Researcher: The target is FliW, a flagellar assembly factor from Planctomycetota, possibly just one domain of it. Its site combines hydrophobic strand residues such as Leu43 and Leu44, a loop carrying Ile45 and Trp47, and an acidic stretch of Glu21, Asp23 and Asp24. The binder is a nanobody, numbered sequentially along its chain.

Target: MEAESHLLTIASTRFGELQLEEDDLLYFPDGLLGLESCQRWILLIDWDHAACGWLQSATVPEIALAVVSPRRFVPDYQIRTTPAELQSLQLENLTEAQVLVIVGKNSCGQTLNLKAPLILNPTHRLGRQIIAKGDLPVRYVLPLSPTQLLKLAS

Starting nanobody: QVQLQESGGGLVQAGGSLRLSCAASGSFISLVRMGWYRQAPGKEREFVATISSSGSTKYADSVKGRFTISRDNAKNTVYLQMNSLKPEDTAVYYCAVPLLLNPPRGEPLAYWGQGTQVTVSS

Predicted structure:
Amino acid sequence: MEAESHLLTIASTRFGELQLEEDDLLYFPDGLLGLESCQRWILLIDWDHAACGWLQSATVPEIALAVVSPRRFVPDYQIRTTPAELQSLQLENLTEAQVLVIVGKNSCGQTLNLKAPLILNPTHRLGRQIIAKGDLPVRYVLPLSPTQLLKLAS
Amino acid sequence: QVQLQESGGGLVQAGGSLRLSCAASGSFISLVRMGWYRQAPGKEREFVATISSSGSTKYADSVKGRFTISRDNAKNTVYLQMNSLKPEDTAVYYCAVPLLLNPPRGEPLAYWGQGTQVTVSS
């Protein structure tokens, strides 16, 4: 058996050169809000904070977004969306979906964009950013102490 | 922290089979590549097999055709089915997650469990 995945080197201003396989990439067909041309991304998981990571653009070295698993910080977090918004993800059932939210920063500290989560299908490596229904904050301030704040957003 | 727990090792006769499991904890594990490495007494740790989140696999030449890696993303678990075992397969087998930020000091694959012993008798 001689199947081989393609090796890639991805430049990141934050992380340096990353050597990975094409099958490590996540594909967002519509990009992200404000970054519609960025369709290929790699997720790097933080050893120290298992609910945290970085979503690095595979094509624009300067673009990396801090992300977290939102229910680790907001246990009651729920997303209401339509089947049409999730159709492109090719999910066989919703329990397969993984949810990330982008970490930002304001004068009050680190924030989570709970209004516009990223929904991912790990089997097909597809992702989509949606605008969830209901009253969810775009800048939910994390209630963690300064020593527990994530070193993710710059 | 991310934690990895290997199981399923043991003592088996040459020609026999074993199935190893690695249960992983941590958010997003289903989105990343996982793999198996092994270390025999007196040798360096070596690559055995890897599997992407979509199921694409790679194997070391020494195990191709005998070992099969698979994963169950709903359980955050990766498996190594080992068939036609040889005494040369005797080693401690480690589960690993290759693409990590801030790994413990050491190599990029420092993020692995305690391992599970596989012993193949002739």
């Amino acid at each position: 058996m001689e199947a081989e995945s393609h090796l890639l080197t991805i430049a990141s201003t934050r992380f340096g050169e990353l050597q990975l396989e094409e099958d490590d990439l996540l594909y967002f067909p519509d990009g992200l809000l404000g970054l519609e041309s960025c369709q290929r991304w790699i997720l790097l998981i933080d050893w120290d904070h298992a609910a945290c990571g970085w979503l690095q653009s595979a094509t624009v070295p300067e673009i990396a977004l801090a992300v977290v698993s939102p229910r680790r910080f907001v246990p009651d977090y729920q997303i209401r969306t339509t089947p049409a918004e999730l159709q492109s993800l090719q999910l066989e059932n919703l329990t397969e979906a993984q949810v990330l939210v982008i970490v930002g920063k304001n004068s009050c500290g680190q924030t989570l964009n709970l209004k516009a989560p990223l929904i991912l299908n790990p089997t097909h490596r597809l992702g989509r950013q949606i605008i969830a229904k209901g009253d969810l904050p775009v800048r939910y301030v994390l209630p963690l102490s300064p020593t527990q704040l994530l070193k993710l957003a710059s | 922290q991310v934690q990895l727990q290997e199981s399923g090792g043991g003592l088996v006769q040459a020609g026999g089979s074993l199935r190893l499991s690695c249960a992983a904890s941590g958010s997003f594990i289903s989105l990343v590549r996982m793999g198996w490495y092994r270390q025999a007494p007196g040798k360096e740790r070596e690559f055995v097999a890897t599997i992407s989140s979509s199921g694409s696999t790679k194997y070391a030449d020494s195990v191709k055709g005998r070992f099969t890696i698979s994963r169950d993303n709903a359980k955050n678990t990766v498996y190594l089915q080992m068939n036609s075992l040889k005494p040369e397969d005797t080693a401690v087998y480690y589960c690993a997650v290759p693409l990590l930020l801030n790994p413990p000091r050491g190599e990029p694959l420092a993020y692995w469990g305690q391992g599970t012993q596989v012993t193949v008798s002739s």

Modeller: All structures and binding effects here are computed, and none is tested experimentally. Each round is compared with the baseline, the best design so far.

Researcher: The first substitution is P103V in CDR3, where the proline only grazes the target's Trp47. What happens?

Modeller: Predicted binding is essentially unchanged. Valine makes no steady target contact, so this position probably contributes little. Pro103 stays.

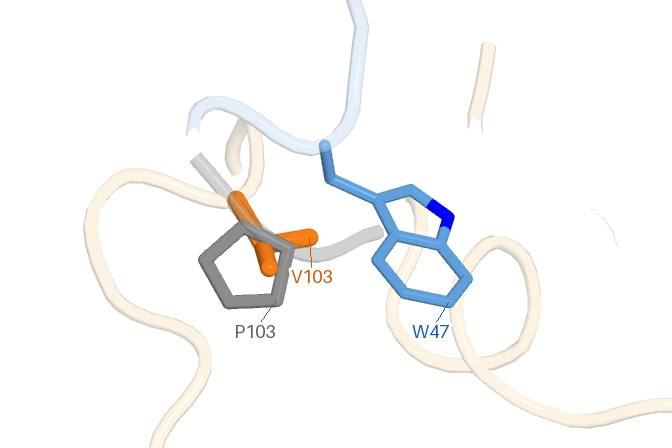
P103V beside the target's Trp47, with the old side chain gray, the new one orange and target residues blue. Dashes in these pictures mark polar contacts in a single prediction; a bond that most other predictions lack is treated as absent in the text.

Researcher: What about V32D in CDR1? The valine rests against the target's Ile45.

Modeller: That brings a large predicted loss, and no reliable binding pose emerges. A carboxylate is probably costly to bury against a hydrophobic side chain. Val32 stays.

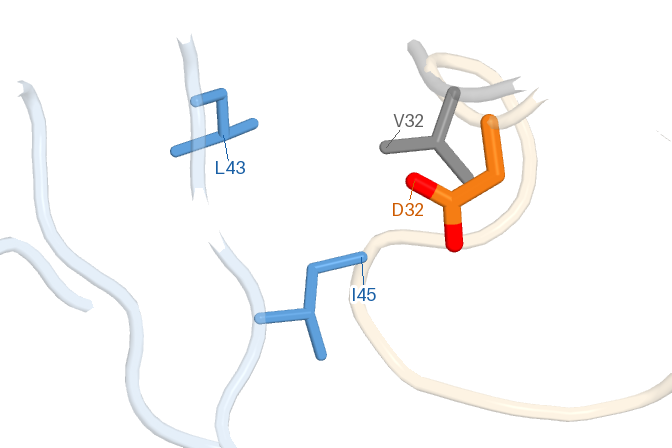
V32D with the target's Leu43 and Ile45.

Researcher: Next come S52D in CDR2 and L99F in CDR3. Ser52 touches the target's Asp23, and Leu99 its Asp24.

Modeller: Predicted binding is weaker, so neither is kept. Phe99 reaches target residues including Leu20, Ile42 and Leu44. Asp52 forms a salt bridge with the target's Arg125 but sits close to the like charge of Asp23. Repulsion may outweigh the added contacts, though the two substitutions' effects cannot be separated.

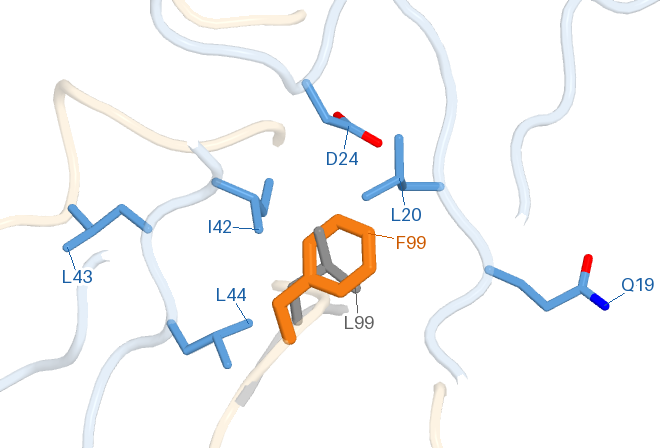
L99F among the target's Gln19, Leu20, Asp24, Ile42, Leu43 and Leu44.

Researcher: And S56R in CDR2, where serine hydrogen-bonds to the target's Asp23?

Modeller: The prediction hardly moves. Arginine forms a salt bridge with Asp23, perhaps just trading one polar interaction for another of similar worth. The baseline keeps Ser56.

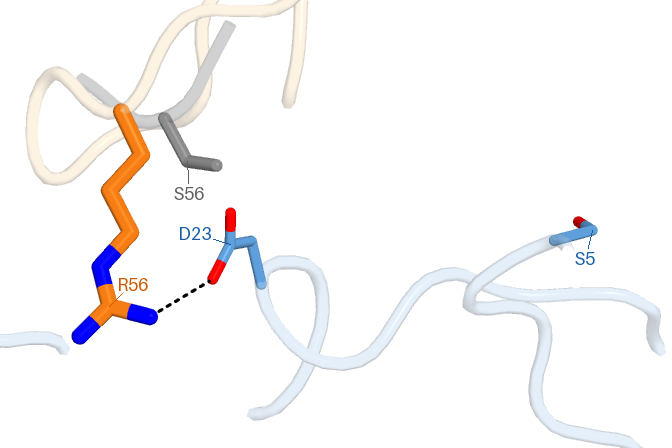
S56R near the target's Ser5 and Asp23.

Researcher: Ser53 in CDR2 hydrogen-bonds to the backbone of the target's Pro122. How does S53F fare?

Modeller: It gives a predicted gain and enters the baseline. The ring lies against the target's Asp24, Leu26, Pro122 and Arg125, while the binder's Ser54 picks up contact with Thr123. Covering that partly nonpolar surface seems worth more than the hydrogen bond.

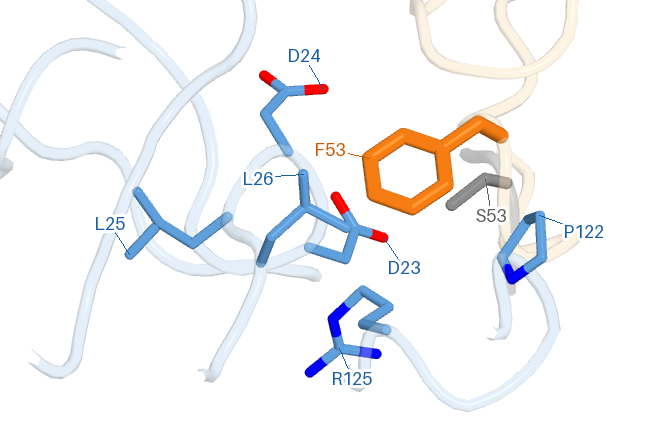
S53F with the target's Asp24, Leu26, Pro122 and Arg125.

Researcher: In this baseline, Ser30 of CDR1 hydrogen-bonds to the target's Gln98. What does S30N do?

Modeller: It weakens predicted binding. Asparagine only brushes Gln98 and Pro122, suggesting that the longer side chain fails to reproduce serine's hydrogen bond. The baseline is unchanged.

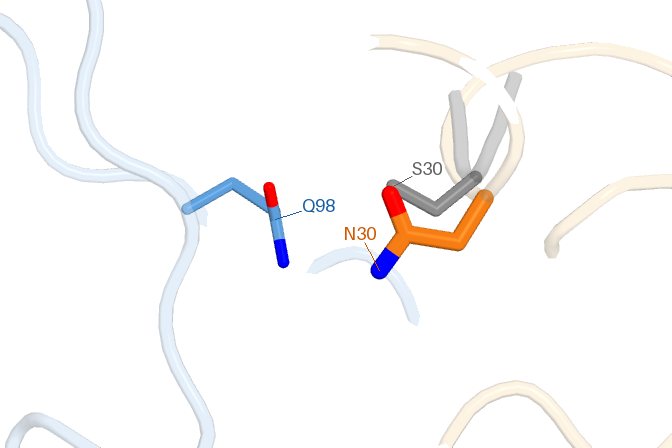
S30N beside the target's Gln98.

Researcher: How about S54L in CDR2? The serine lies against the target's Thr123 and Arg125.

Modeller: Predicted binding is much weaker, and Ser54 stays. Leucine keeps only the Thr123 contact. Farther away, the binder's Val2 and Ser27 lose their backbone hydrogen bonds to the target's Trp47 and Ala50. The extra bulk may disturb how the whole nanobody sits.

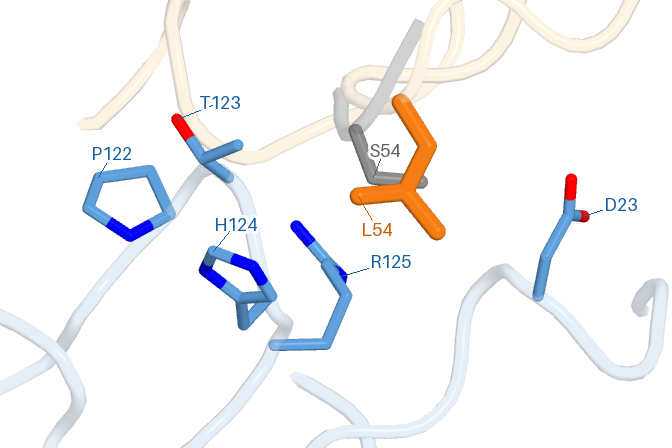
S54L near the target's Pro122, Thr123 and Arg125.

Researcher: Arg33 in CDR1 makes salt bridges with the target's Glu21, Asp23 and Asp24. What follows from R33L?

Modeller: A large predicted loss, with the binder's placement left uncertain. Leucine has neither the charge nor the reach to pair with those carboxylates, which probably need a polar partner when covered. Arg33 is retained.

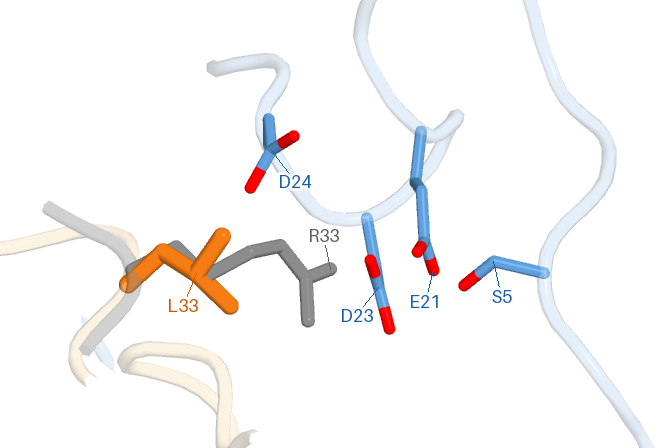
R33L, with the variant laid onto the earlier design's pose, near the target's Glu21, Asp23 and Asp24.

Researcher: Now L100P in CDR3, where the binder's leucine contacts the target's Ile45 and Trp47?

Modeller: Predicted binding is about level. Proline instead touches the target's Leu44 and makes a backbone hydrogen bond with Gln19, while the binder's Val2 and Ser27 lose their backbone bonds to the target. These changes may roughly cancel, and leucine remains.

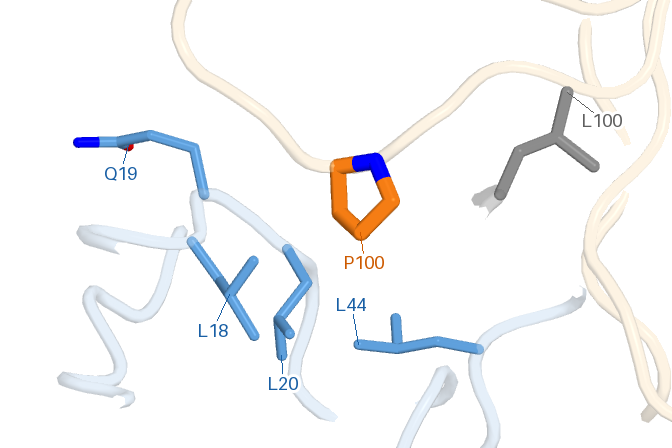
L100P, with the old binder laid onto the new pose, beside the target's Leu18, Gln19, Leu20 and Leu44.

Researcher: Ile29 in CDR1 has only glancing contact with the target's Ile45. What is the effect of I29R?

Modeller: Predicted binding is far weaker, with no dependable pose. So light a contact doesn't explain that. Isoleucine may support the loop's shape, or a charge may be unwelcome near Ile45. Ile29 stays.

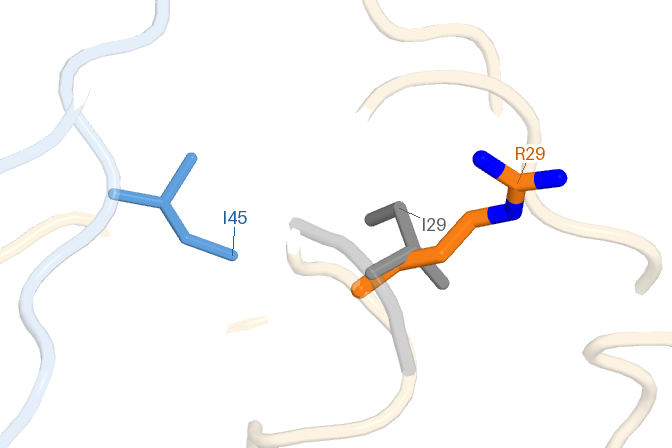
I29R near the target's Ile45.

Researcher: What about S30I, replacing the serine that hydrogen-bonds to the target's Gln98?

Modeller: The predicted loss is large, and the complex has no convincing arrangement. Isoleucine's side chain cannot hydrogen-bond, and its branched bulk may fit less well than even asparagine. It is discarded.

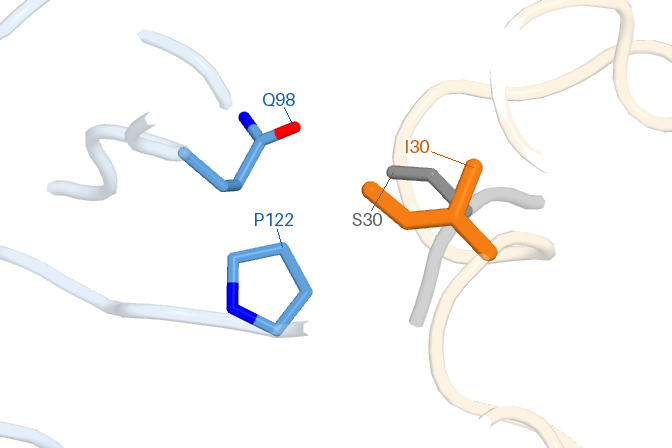
S30I with the target's Gln98 and Pro122.

Researcher: This round pairs L101F and Y111F in CDR3. Leu101 contacts the target's Phe15, Leu44, Ile45 and Trp54, with a backbone hydrogen bond to Ile45. Tyr111 rests on the target's Trp47.

Modeller: Together they weaken predicted binding and are dropped. Phe111 still meets Trp47. Phe101 bonds to the backbone of Ile45 and Trp47 but no longer packs against Ile45, and the binder's Val2 loses its backbone bond to Trp47. The rigid ring at 101 may fit less well, but the missing hydroxyl at 111 could also matter.

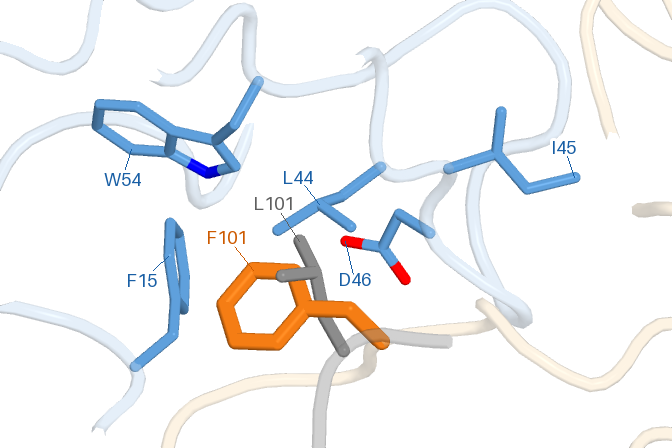
L101F among the target's Phe15, Leu44, Ile45, Asp46 and Trp54.

Researcher: Phe53 sits against the target's Asp24, Leu26, Pro122 and Arg125. What does F53Y change?

Modeller: Predicted binding becomes much weaker, and no trustworthy pose remains. The added hydroxyl may lack room or a hydrogen-bond partner where the ring sits. Phe53 stays.

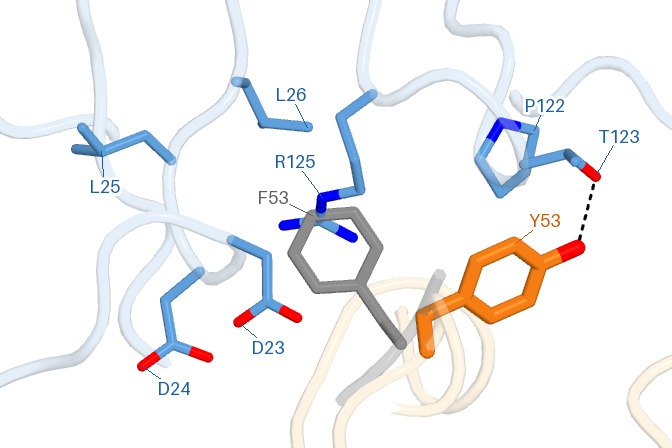
F53Y with the target's Asp24, Leu26, Pro122 and Arg125.

Researcher: Next is S30N together with S52N. Ser30 hydrogen-bonds to the target's Gln98, and Ser52 touches its Asp23.

Modeller: Predicted binding is stronger, and both join the baseline. Asn52 hydrogen-bonds to the side chain and backbone of Asp23, while Asn30 hardly reaches Gln98. Elsewhere, the binder's Asn102 gains contact with the target's Asp46, and Arg33 loses its salt bridge to Glu21. Since S30N alone is a predicted loss on the same baseline, S52N probably drives the gain. Its neutral amide can donate hydrogen bonds without the repulsion an aspartate would face.

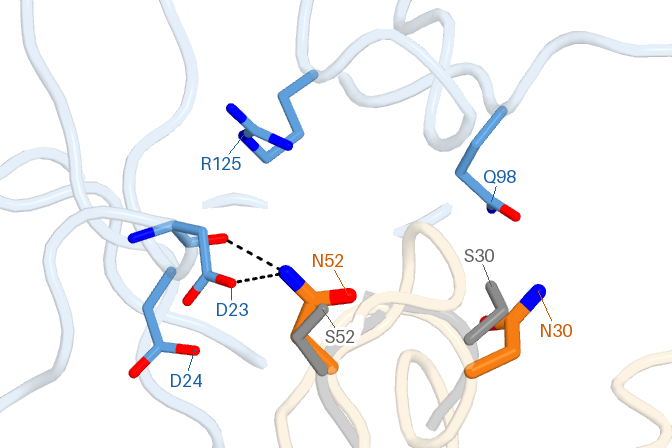
S30N and S52N with the target's Asp23, Asp24, Gln98 and Arg125.

Researcher: What about N52S with F53Y? Asn52 has those bonds to the target's Asp23, and Phe53 contacts Asp24, Leu26, Pro122 and Arg125.

Modeller: The pair produces a large predicted loss and is set aside. The pose shifts: Ser52 still bonds to Asp23, though not to its backbone, and Tyr53 touches Pro122 and Thr123, away from Leu26. Both substitutions may contribute, but the result fits tyrosine's poor showing on its own.

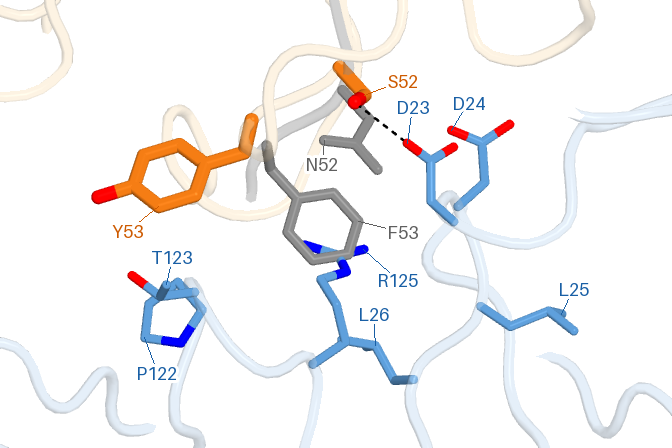
N52S and F53Y near the target's Asp23, Asp24, Leu26, Pro122 and Thr123.

Researcher: And L100I? The binder's leucine now touches the target's Ile45, Asp46 and Trp47.

Modeller: There is a predicted gain, and Ile100 is kept. It touches the same residues, so the contacts don't explain the difference. Branching nearer the backbone might improve the fit or steady CDR3.

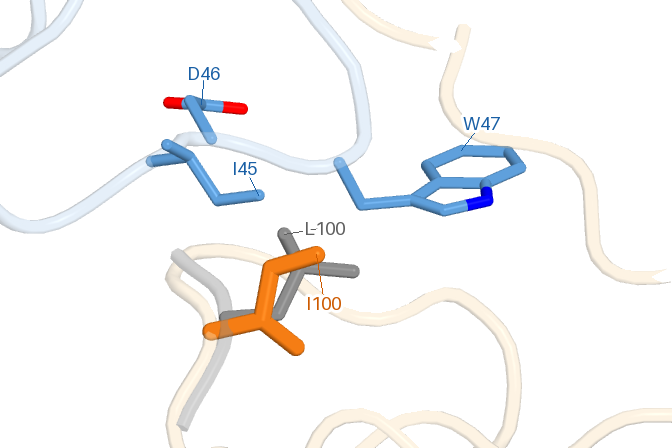
L100I against the target's Ile45, Asp46 and Trp47.

Researcher: Which design is best overall?

Modeller: The one carrying S30N, S52N, S53F and L100I, whose predicted binding is much stronger than the starting nanobody's.

Final nanobody: QVQLQESGGGLVQAGGSLRLSCAASGSFINLVRMGWYRQAPGKEREFVATINFSGSTKYADSVKGRFTISRDNAKNTVYLQMNSLKPEDTAVYYCAVPLILNPPRGEPLAYWGQGTQVTVSS

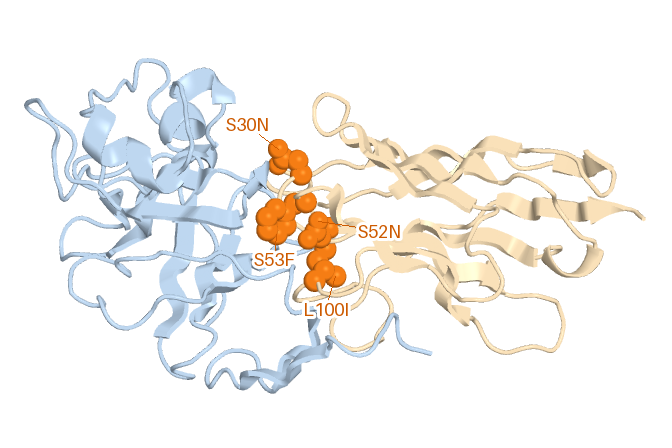
The final complex, with the target pale blue, the binder pale orange and side chains that differ from the start as orange spheres.

Researcher: What does this target want from a binder?

Modeller: The predictions favor hydrophobic side chains over the surface around the target's Leu43, Leu44 and Ile45. The binder supplies Val32, Ile100 and Leu101, along with Phe28 and Leu31, which no round varies. Leu101 also hydrogen-bonds to the target's backbone, while Pro104 and Tyr111 lie against Trp47.

Facing the target's acidic stretch, they favor a positive charge at binder position 33 and a neutral hydrogen-bond donor, asparagine, at 52. Next door, phenylalanine suits 53, against the target's Leu26 and Pro122, and a small serine suits 54. Positions 56 and 103 tolerate the substitutions tried, with no predicted benefit.

The predictions argue against charges at binder positions 29 and 32, leucine at 33 or 54, isoleucine at 30 and tyrosine at 53. Aspartate at 52 and phenylalanine at 101 are suspect too, though each appears only in a pair, and Asn30 shows no benefit of its own.